# Reading a nanobody's interface with dephospho-CoA kinase

The target, bacterial dephospho-CoA kinase: MIRKIGLTGGIASGKSRVAEMLAGMLDCVHIDADEVCRSLLEPHAAGWQEFSRVFGLEYFTEDERINRPQLRKDLFADEDFRRKVNAVIHPLVRKTIIADMDHIIGMRGNSRVLVEVPLLFEVGWEDLFDTVVVVYADHETCLKRLMERDGVARSTADRELQSQLDLSVKVMKADHVIDNSGMLPDTYNQVEHLADLLSRNSAPHPSCFPGD

The starting binder, a 125-residue nanobody: QVQLQESGGGLVQPGGSLRLSCAASGFTFELYGLGWFRQAPGKEREFVAASSASGGSTNYADSVKGRFTISTDNAKNTVYLQMNSLNSGDTAVYYCAAGGLRRVLSGDPAGGYYWGQGTQVTVSS

Structure prediction before any mutation:
């Protein structure tokens, strides 16, 4: 039975919109891993406490909030610092996601949960999920969308796209792919087909091999 | 709507040849793994062959290696199974499948694929 759905994609592939569509069609809870991370970094939350313990108070404002612009700047500039911060934060995000999924599935109503994880394969979290969906868009589409979204030059956008695991590798590892290179109706139809397939596989007795 | 429609099945004599086709729609063909499975009466569905859409990665069940060839035509969104040197053990309903590339290439019948309706192949003297 498919209950835990992981969803990922590349920069500017449109994964949040697809996640919203799919979760809506499945009538399931949508967890955004980036929101989990942000919540863990609120004052006195578990991530906040561990971050302050390991890195001290350099990145904190006088009101005990994290100085996000400064942190983001240093994370972007220093690979060793980024690796150390991720080593502290990623285990907490993973633990929280697992606990949230277990809680949702344990509730009456036989719930499903969709978790959006931008770097799902890079962090090695595919084993948390019953199925993994990749939102794909071709390189030129992602490049154009990123340039338009952020107002950056092509060379800057291309460097950002190259900072992630190749989208073709993510497609190879996926259980399902949504191609978001085209227009919204084409994407919508693919999401609808996938929602239908996943709903059938969650039924107690219908075979995984439809002869329907 | 996803559709996988098999054709090309039929009755053939031992040692004969048959070519199956599966026309696909409702997903981006190039991004999926394509496969053929078969099910004989009273038996479990079993893997036959799988291919990437490009044809660059393939896998075959041991029982069909050297006799069957899977191929694709991306312009027509179609996957083929050329079956040569057929014998009575090849009698089955043949199903087209589409899903995640690594999953289809593994030959796992429980991969959560899109499935076709099947086409009957009968090898009879």
């Amino acid at each position: 039975m498919i209950r835990k759905i992981g969803l990922t994609g590349g920069i500017a592939s449109g994964k949040s919109r697809v996640a919203e569509m799919l979760a809506g069609m499945l009538d399931c809870v949508h967890i955004d891993a980036d929101e989990v991370c942000r919540s863990l970094l609120e004052p006195h939350a578990a991530g906040w406490q561990e971050f302050s313990r390991v890195f001290g108070l350099e990145y904190f404002t006088e009101d005990e909030r994290i100085n996000r612009p400064q942190l983001r700047k240093d994370l972007f500039a220093d690979e060793d610092f980024r690796r150390k911060v991720n080593a502290v934060i990623h285990p907490l995000v993973r633990k929280t996601i697992i606990a949230d999924m277990d809680h949702i599935i344990g509730m009456r109503g036989n719930s499903r949960v969709l978790v959006e994880v931008p770097l799902l394969f890079e962090v090695g979290w595919e084993d948390l999920f019953d199925t993994v969906v990749v939102v794909y868009a071709d390189h030129e589409t992602c490049l154009k969308r990123l340039m338009e979204r952020d107002g950056v030059a092509r060379s800057t956008a291309d460097r950002e796209l190259q900072s992630q695991l190749d989208l073709s590798v993510k497609v190879m590892k996926a259980d399902h792919v949504i191609d978001n290179s085209g227009m919204l109706p084409d994407t919508y139809n693919q999401v609808e087909h996938l929602a239908d397939l996943l709903s059938r596989n969650s039924a107690p007795h219908p075979s995984c091999f439809p002869g329907d | 709507q996803v559709q996988l429609q098999e054709s090309g099945g039929g009755l053939v004599q031992p040692g004969g040849s048959l070519r199956l086709s599966c026309a696909a729609s409702g997903f981006t063909f190039e991004l999926y793994g394509l496969g053929w499975f078969r099910q004989a009466p009273g038996k479990e569905r079993e893997f036959v062959a799988a291919s990437s859409a490009s044809g660059g990665s393939t896998n075959y069940a041991d029982s069909v290696k050297g006799r069957f060839t899977i191929s694709t035509d991306n312009a027509k969104n179609t996957v083929y199974l050329q079956m040569n040197s057929l014998n009575s053990g090849d009698t089955a309903v043949y199903y087209c499948a589409a899903g995640g590339l690594r999953r289809v290439l593994s030959g796992d019948p429980a991969g959560g694929y899109y499935w076709g309706q099947g086409t009957q192949v009968t090898v009879s003297s």

The site combines target strand residues (Tyr136, His176, Val177, Asp179), the stretch from Val171 to Asp175, and a helix bearing His193 and Leu197. The nanobody reaches it mainly through its CDR1 and CDR3 loops. Numbering is sequential along each chain and follows no antibody scheme.

Every structure and outcome here is computed, and none is measured. Each variant is compared with the parent sequence, meaning the best design so far.

## The CDR1 and CDR3 contacts

Q: Binder Gly112 only grazes target His176 and Leu197. What happens to predicted binding with Gly112Lys?

A: It weakens, so the parent stays. The lysine rests against target Ile2 and Leu197 and hydrogen-bonds to the Arg200 backbone. These added contacts do not explain the decline; perhaps the loop needs a small residue here.

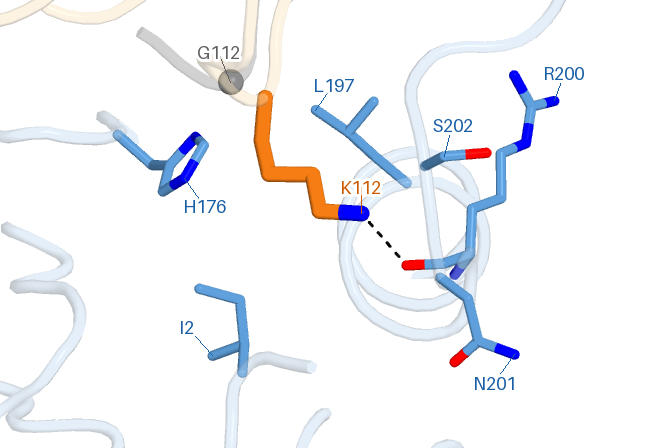
Gly112Lys near target Ile2, Leu197 and Arg200, with the old residue in gray, the new in orange and the target's residues in blue. In every panel, a dashed line is a polar contact in that particular model; the description keeps to bonds found in a majority of the models.

Q: Binder Tyr32 lies against target Val177 and hydrogen-bonds to its backbone, while binder Pro109 makes no lasting contact. How does Tyr32Asn/Pro109Ala stack up against the parent?

A: Roughly level in predicted binding, and it is not adopted. Neither new residue holds on to the target, which suggests that the tyrosine's contacts are dispensable in this setting.

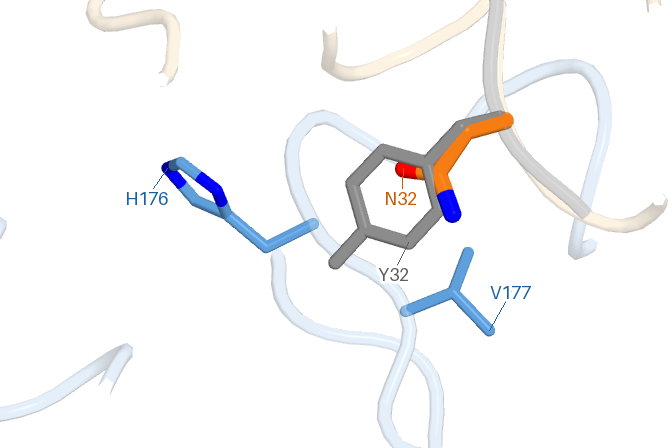
Tyr32Asn beside target His176 and Val177.

Q: Binder Gly100 forms a backbone-to-backbone hydrogen bond with target Asp175. Is Gly100Asn expected to increase affinity?

A: No, a large decrease is expected, and glycine stays. The variant cannot be placed reliably on the target. Such a close backbone approach probably leaves little room for a side chain.

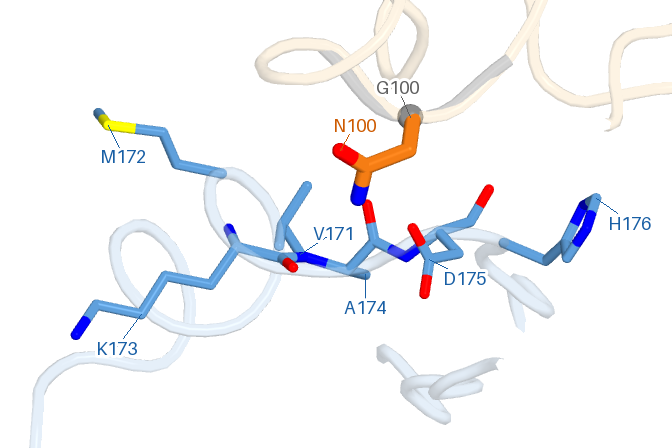
Gly100Asn laid onto the parent's pose, by target Val171 through His176.

Q: Binder Leu31 nestles among target Tyr136, Val171, Val177 and Asp179. Could Leu31Asn boost binding?

A: No, predicted binding falls sharply, and leucine stays. No dependable pose emerges. Asparagine is similar in size but polar, so it likely suits this largely hydrophobic patch poorly.

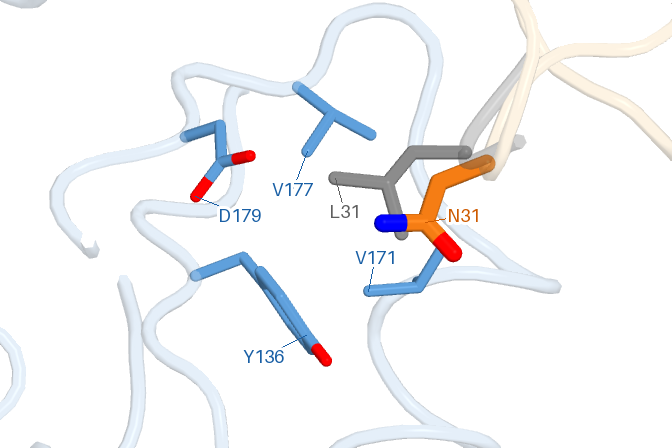
Leu31Asn laid onto the parent's pose, among target Tyr136, Val171, Val177 and Asp179.

Q: Back at binder Gly112, on the fringe of target His176 and Leu197, what happens if we go with Gly112Leu?

A: Modelled binding gets much weaker, and the swap is dropped. Leucine finds no stable partner, the pose shifts, and binder Gly100 loses its bond to target Asp175. Together with the lysine result, this suggests that bulk here is costly, whether charged or greasy.

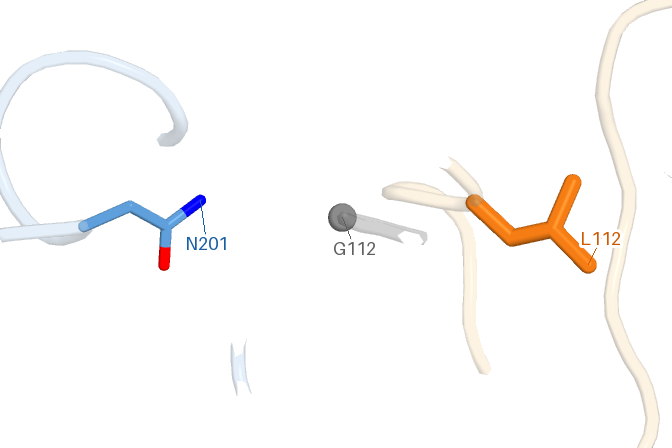
Gly112Leu near target Asn201.

Q: The backbone of binder Gly26 hydrogen-bonds to target His193. How does Gly26Tyr compare with the parent?

A: It falls behind in predicted binding and is set aside. The tyrosine makes no lasting contact and the binder shifts. CDR3 gains contacts with target Met172, Ala174 and Asp175, but binder Val2, Thr28 and Tyr32 each lose an interaction. The losses apparently outweigh the gains.

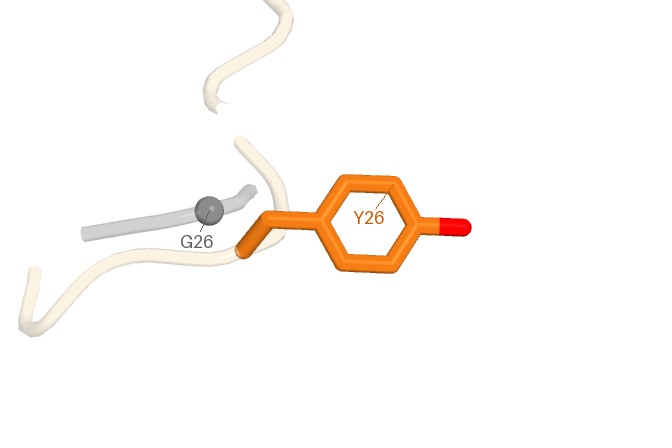
Gly26Tyr, with the parent laid onto the new pose and no target residue close enough to draw.

## Around the target's Val171–Asp175 stretch

Q: Binder Gly33 has no stable contact, Leu101 brushes target Met172 and Ala174, and Gly112 brushes target His176 and Leu197. Is Gly33Ala/Leu101Val/Gly112Ser expected to increase affinity?

A: Yes, an increase is expected, and this becomes the parent. Ala33 stays clear of the target, and Ser112 only skims it. In a shifted pose, binder Val101 packs against target Met172, and both Val101 and Arg102 form backbone hydrogen bonds with target Ala174. Binder Arg103 also bonds to the target's Asp130 backbone, while binder Val2 and Tyr32 lose some packing. Closer backbone pairing plausibly helps, but this variant cannot single out one swap.

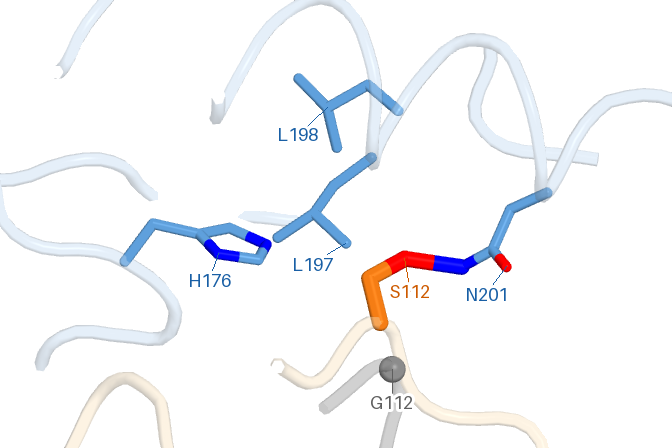
Gly112Ser near target His176, Leu197, Leu198 and Asn201.

Q: Binder Gly99 makes only slight contact with target Asp175. Could Gly99Phe strengthen binding?

A: No, it is predicted to reduce binding, and glycine stays. The ring adds no real contact. The pose shifts, restoring the binder's N-terminal contacts with target His193 but breaking the backbone bonds to target Ala174, which probably matter more.

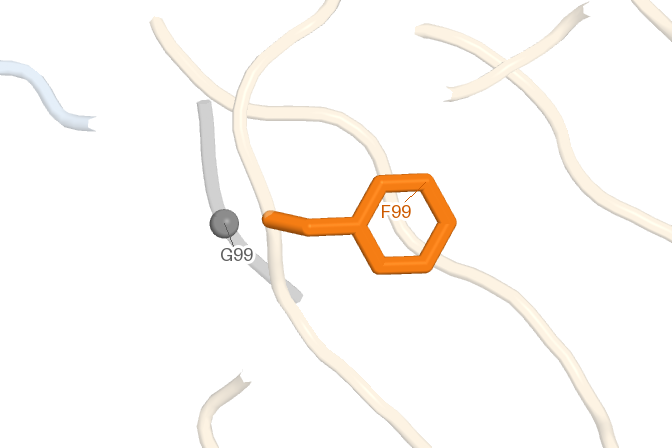
Gly99Phe, with no target residue close enough to draw.

Q: Binder Thr28 hydrogen-bonds to target Asp179, Tyr32 bonds to the target's Val177 backbone, and Ser57 in CDR2 grazes target Met172. What happens with Thr28Ile/Tyr32Thr/Ser57Asp?

A: Predicted binding gets far weaker, so the parent stands. No trustworthy pose is found. Isoleucine lacks the hydroxyl that suits an aspartate, making it a suspect, though the other swaps may contribute.

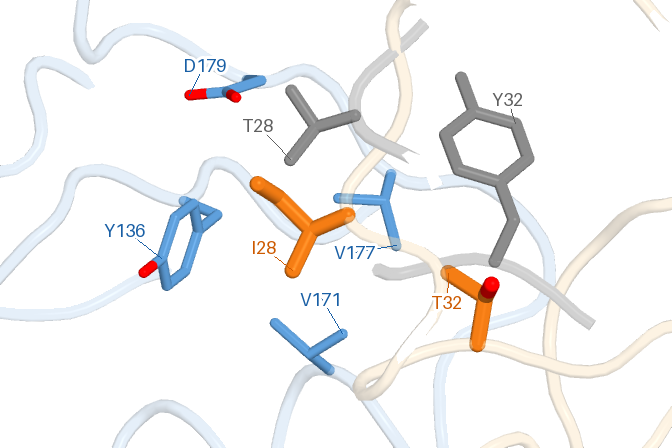
Thr28Ile and Tyr32Thr by target Tyr136, Val171, Val177 and Asp179.

Q: Binder Ser52 skims target Met172, and Tyr113 skims target Leu197. Binder Arg102 lies along target Lys173, bonds to the Ala174 backbone and forms a salt bridge with Asp175. How does Ser52Gln/Arg102Lys/Tyr113Leu stack up?

A: Far behind in modelled binding, and none of it is kept. Gln52 packs against target Met172, and Leu113 against target His193 and Leu194. However, Lys102 lacks the salt bridge, and the shifted pose costs binder Tyr32 and Gly100 their hydrogen bonds and Tyr114 its contact with target Leu197. The new packing seems a poor trade.

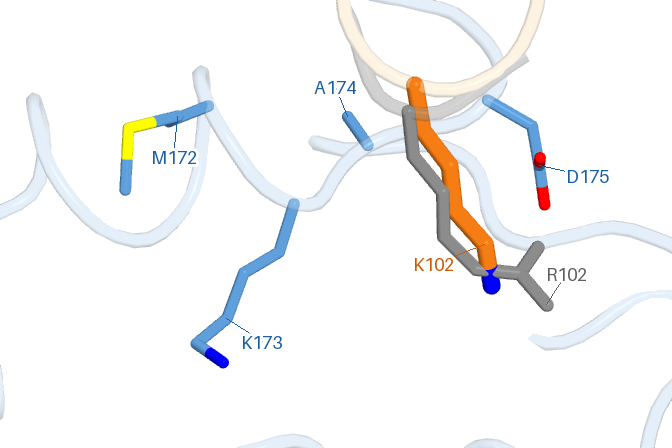
Arg102Lys alongside target Met172, Lys173, Ala174 and Asp175.

## The target's strands and His193 helix

Q: Binder Leu31 sits among target Tyr136, Val171, Val177 and Asp179, while Tyr114 covers target His193 and Leu197. Is Leu31Val/Tyr114Asn expected to raise affinity?

A: No, a steep drop is expected, and both swaps are discarded. Val31 reaches only target Tyr136 and Val171. Asn114 hydrogen-bonds to target His193 but leaves Leu197. Both side chains are smaller, so lost hydrophobic packing at either place could be responsible.

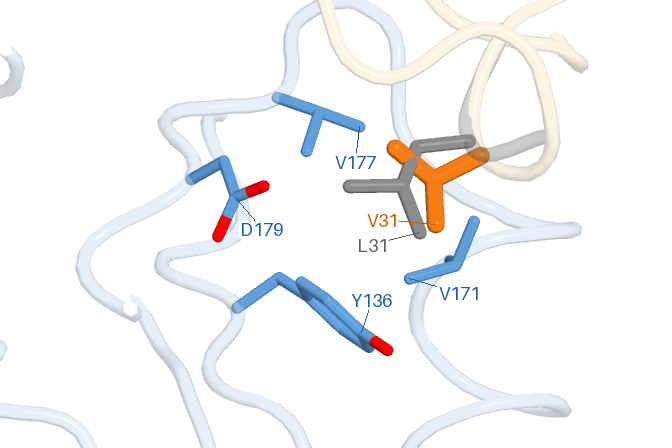
Leu31Val facing target Tyr136, Val171, Val177 and Asp179.

Q: With binder Tyr114 still resting on target His193 and Leu197, could Tyr114His alone boost binding?

A: No, predicted binding declines, and tyrosine stays. Histidine keeps the Leu197 contact but loses His193. Its smaller ring seems unable to span both.

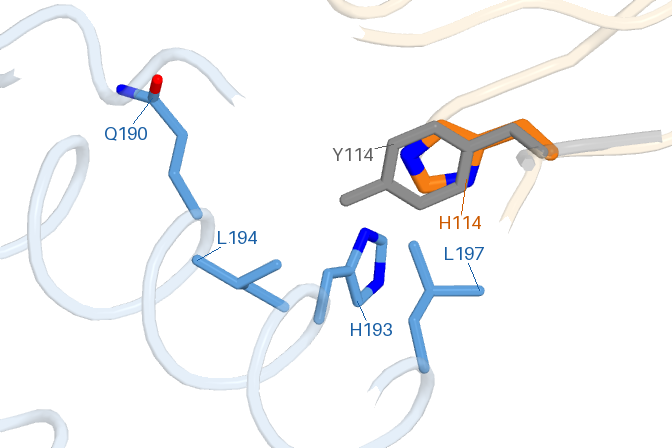
Tyr114His by target Gln190, His193, Leu194 and Leu197.

Q: Binder Arg103 forms a salt bridge with target Asp175 and bonds to the target's Asp130 backbone, while binder Tyr113 just reaches target Leu197. What happens with Arg103Tyr/Tyr113Asp?

A: Predicted binding improves, and this becomes the parent. Tyr103 packs against target Asp175 and His176. Asp113 hydrogen-bonds to target His176, bonds through its backbone to His193, and rests on Leu197. The pose shifts, with binder Tyr32, Arg102 and Tyr114 each giving up a contact. Engaging the histidines likely repays these losses and the salt bridge, though neither swap is tested alone.

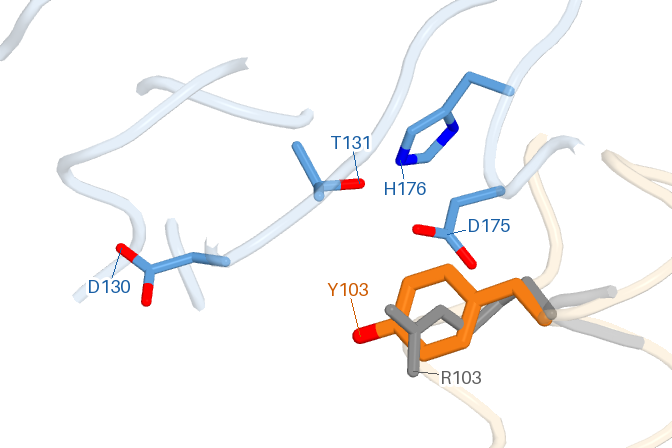
Arg103Tyr near target Asp130, Thr131, Asp175 and His176.

Q: Binder Ser112 now has no persistent target contact. How does Ser112Gly compare with the parent?

A: It comes out ahead in predicted binding and becomes the parent. Glycine has no such contact either, so contacts do not explain the gain. Its flexibility may help seat neighbouring Asp113, which would fit the poor showing of lysine and leucine here.

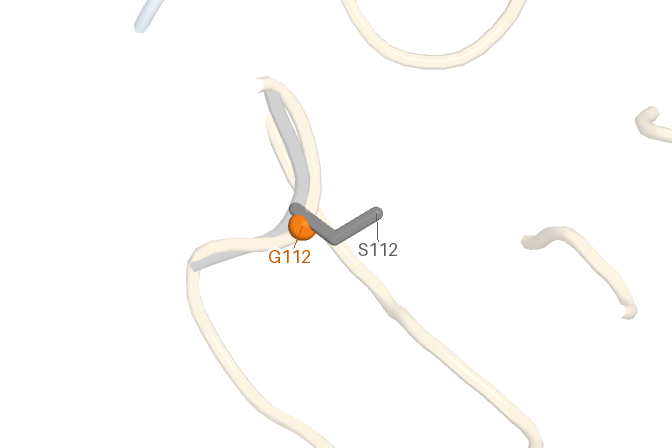
Ser112Gly, with no target residue close enough to draw.

## Along the target's Met172–His176 segment

Q: Binder Val101 engages target Met172 and Ala174, Tyr103 lies against target Asp175 and His176, and Asp113 meets target His176, His193 and Leu197. Is Val101Phe/Tyr103Arg/Asp113Glu expected to increase affinity?

A: No, a large decrease is expected, and the parent stays. Arg103 regains its salt bridge, and Glu113 keeps the aspartate's hydrogen bonds. Phe101 packs against target Val171 and Met172 but loses the Ala174 backbone bond, while binder Arg102 leaves target Lys173. The ring may pry the loop away, although its effect is not isolated.

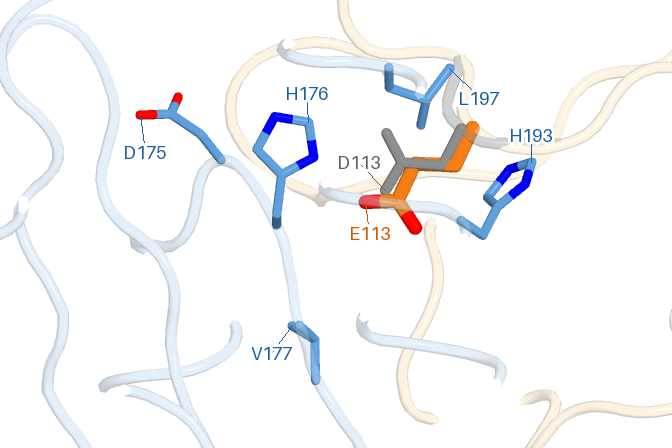
Asp113Glu among target Asp175, His176, Val177, His193 and Leu197.

Q: Binder Gly100 and Val101 pair with the backbone of target Asp175 and Ala174, and Tyr103 rests on target Asp175 and His176. Could Gly100Arg/Val101Ile/Tyr103Trp boost binding?

A: No, predicted binding drops heavily, and the variant is dropped. It yields no reliable pose. All three side chains grow, and the earlier Gly100Asn result suggests that losing the glycine could be enough.

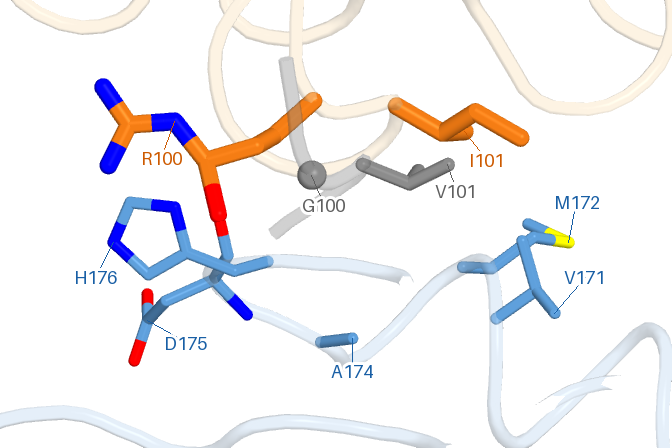
Gly100Arg and Val101Ile by target Val171, Met172, Ala174, Asp175 and His176.

Q: Binder Val101 packs against target Met172 and bonds to the Ala174 backbone. What happens with Val101Leu alone?

A: Modelled binding gets much weaker, so valine stays. Leucine keeps both contacts, while binder Tyr103 loses target His176 and framework Arg45 picks up target Pro206. These changes hardly explain so large a drop. Compact, beta-branched valine may hold the loop in a better shape.

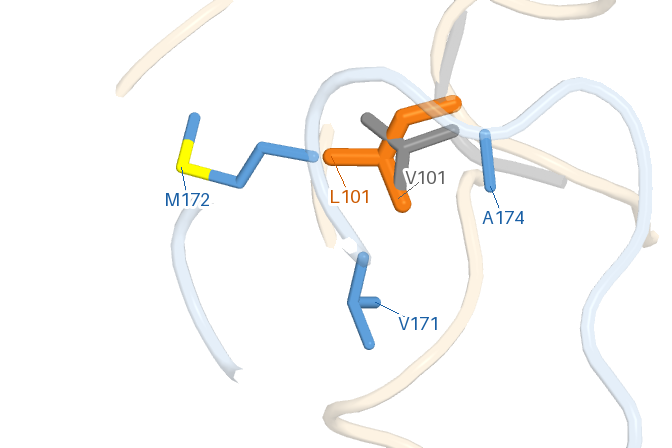
Val101Leu next to target Val171, Met172 and Ala174.

Q: Binder Leu31 fills the patch around target Tyr136 and Val177, Val101 meets target Met172 and Ala174, and Asp113 bonds to target His176 and His193. How does Leu31Tyr/Val101Phe/Asp113Phe stack up?

A: Far behind in predicted binding, and the parent stands. No convincing pose is found. The aromatic rings may crowd the site, and phenylalanine cannot supply the side-chain bond to target His176, but the causes cannot be separated.

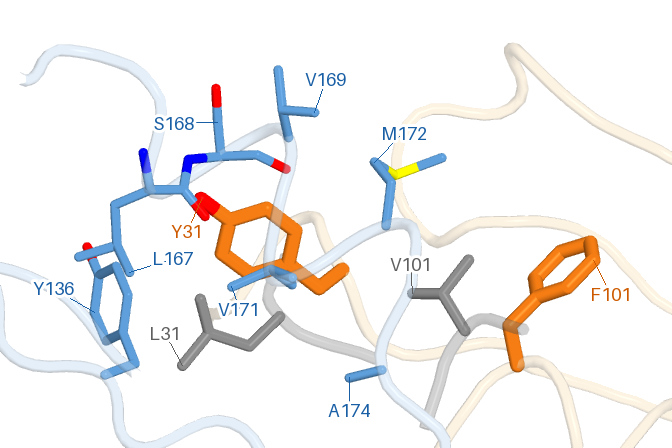
Leu31Tyr and Val101Phe laid onto the parent's pose, near target Tyr136, Val171, Met172 and Ala174.

## What this target wants

The best design carries Gly33Ala/Leu101Val/Arg103Tyr/Tyr113Asp. It has a confidently modelled interface and is predicted to bind far better than the starting nanobody.

Its sequence: QVQLQESGGGLVQPGGSLRLSCAASGFTFELYALGWFRQAPGKEREFVAASSASGGSTNYADSVKGRFTISTDNAKNTVYLQMNSLNSGDTAVYYCAAGGVRYVLSGDPAGGDYWGQGTQVTVSS

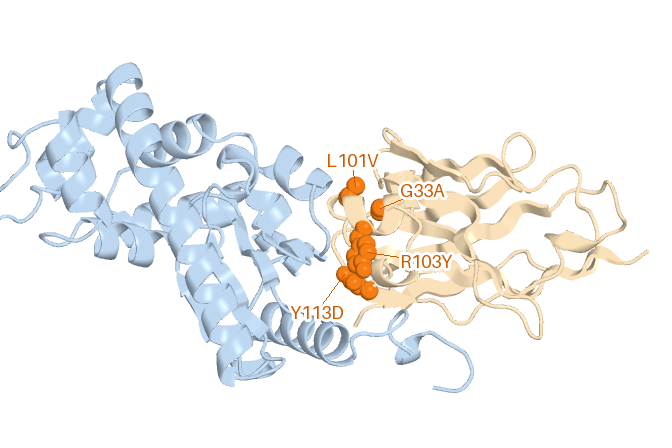
The whole final complex, with the target in pale blue, the binder in pale orange and side chains that differ from the start as orange spheres.

In CDR1, the predictions favor leucine at binder position 31, filling the hydrophobic patch of target Tyr136, Val171 and Val177. Thr28 offers a hydroxyl to target Asp179, though it is never tested alone.

In CDR3, they favor close backbone pairing with target Ala174 and Asp175, through glycine at 100, compact valine at 101, and an arginine at 102 that also supplies a salt bridge. Tyr103 and Asp113 are favored as a pair around target His176, with tyrosine at 114 against target His193 and glycine at 112.

The predictions disfavor replacing binder glycines 26, 99, 100 and 112 with bulkier residues, making position 31 polar, enlarging Val101 and shrinking Tyr114. Extra contacts alone are a poor guide, especially when they come at the expense of the backbone hydrogen bonds.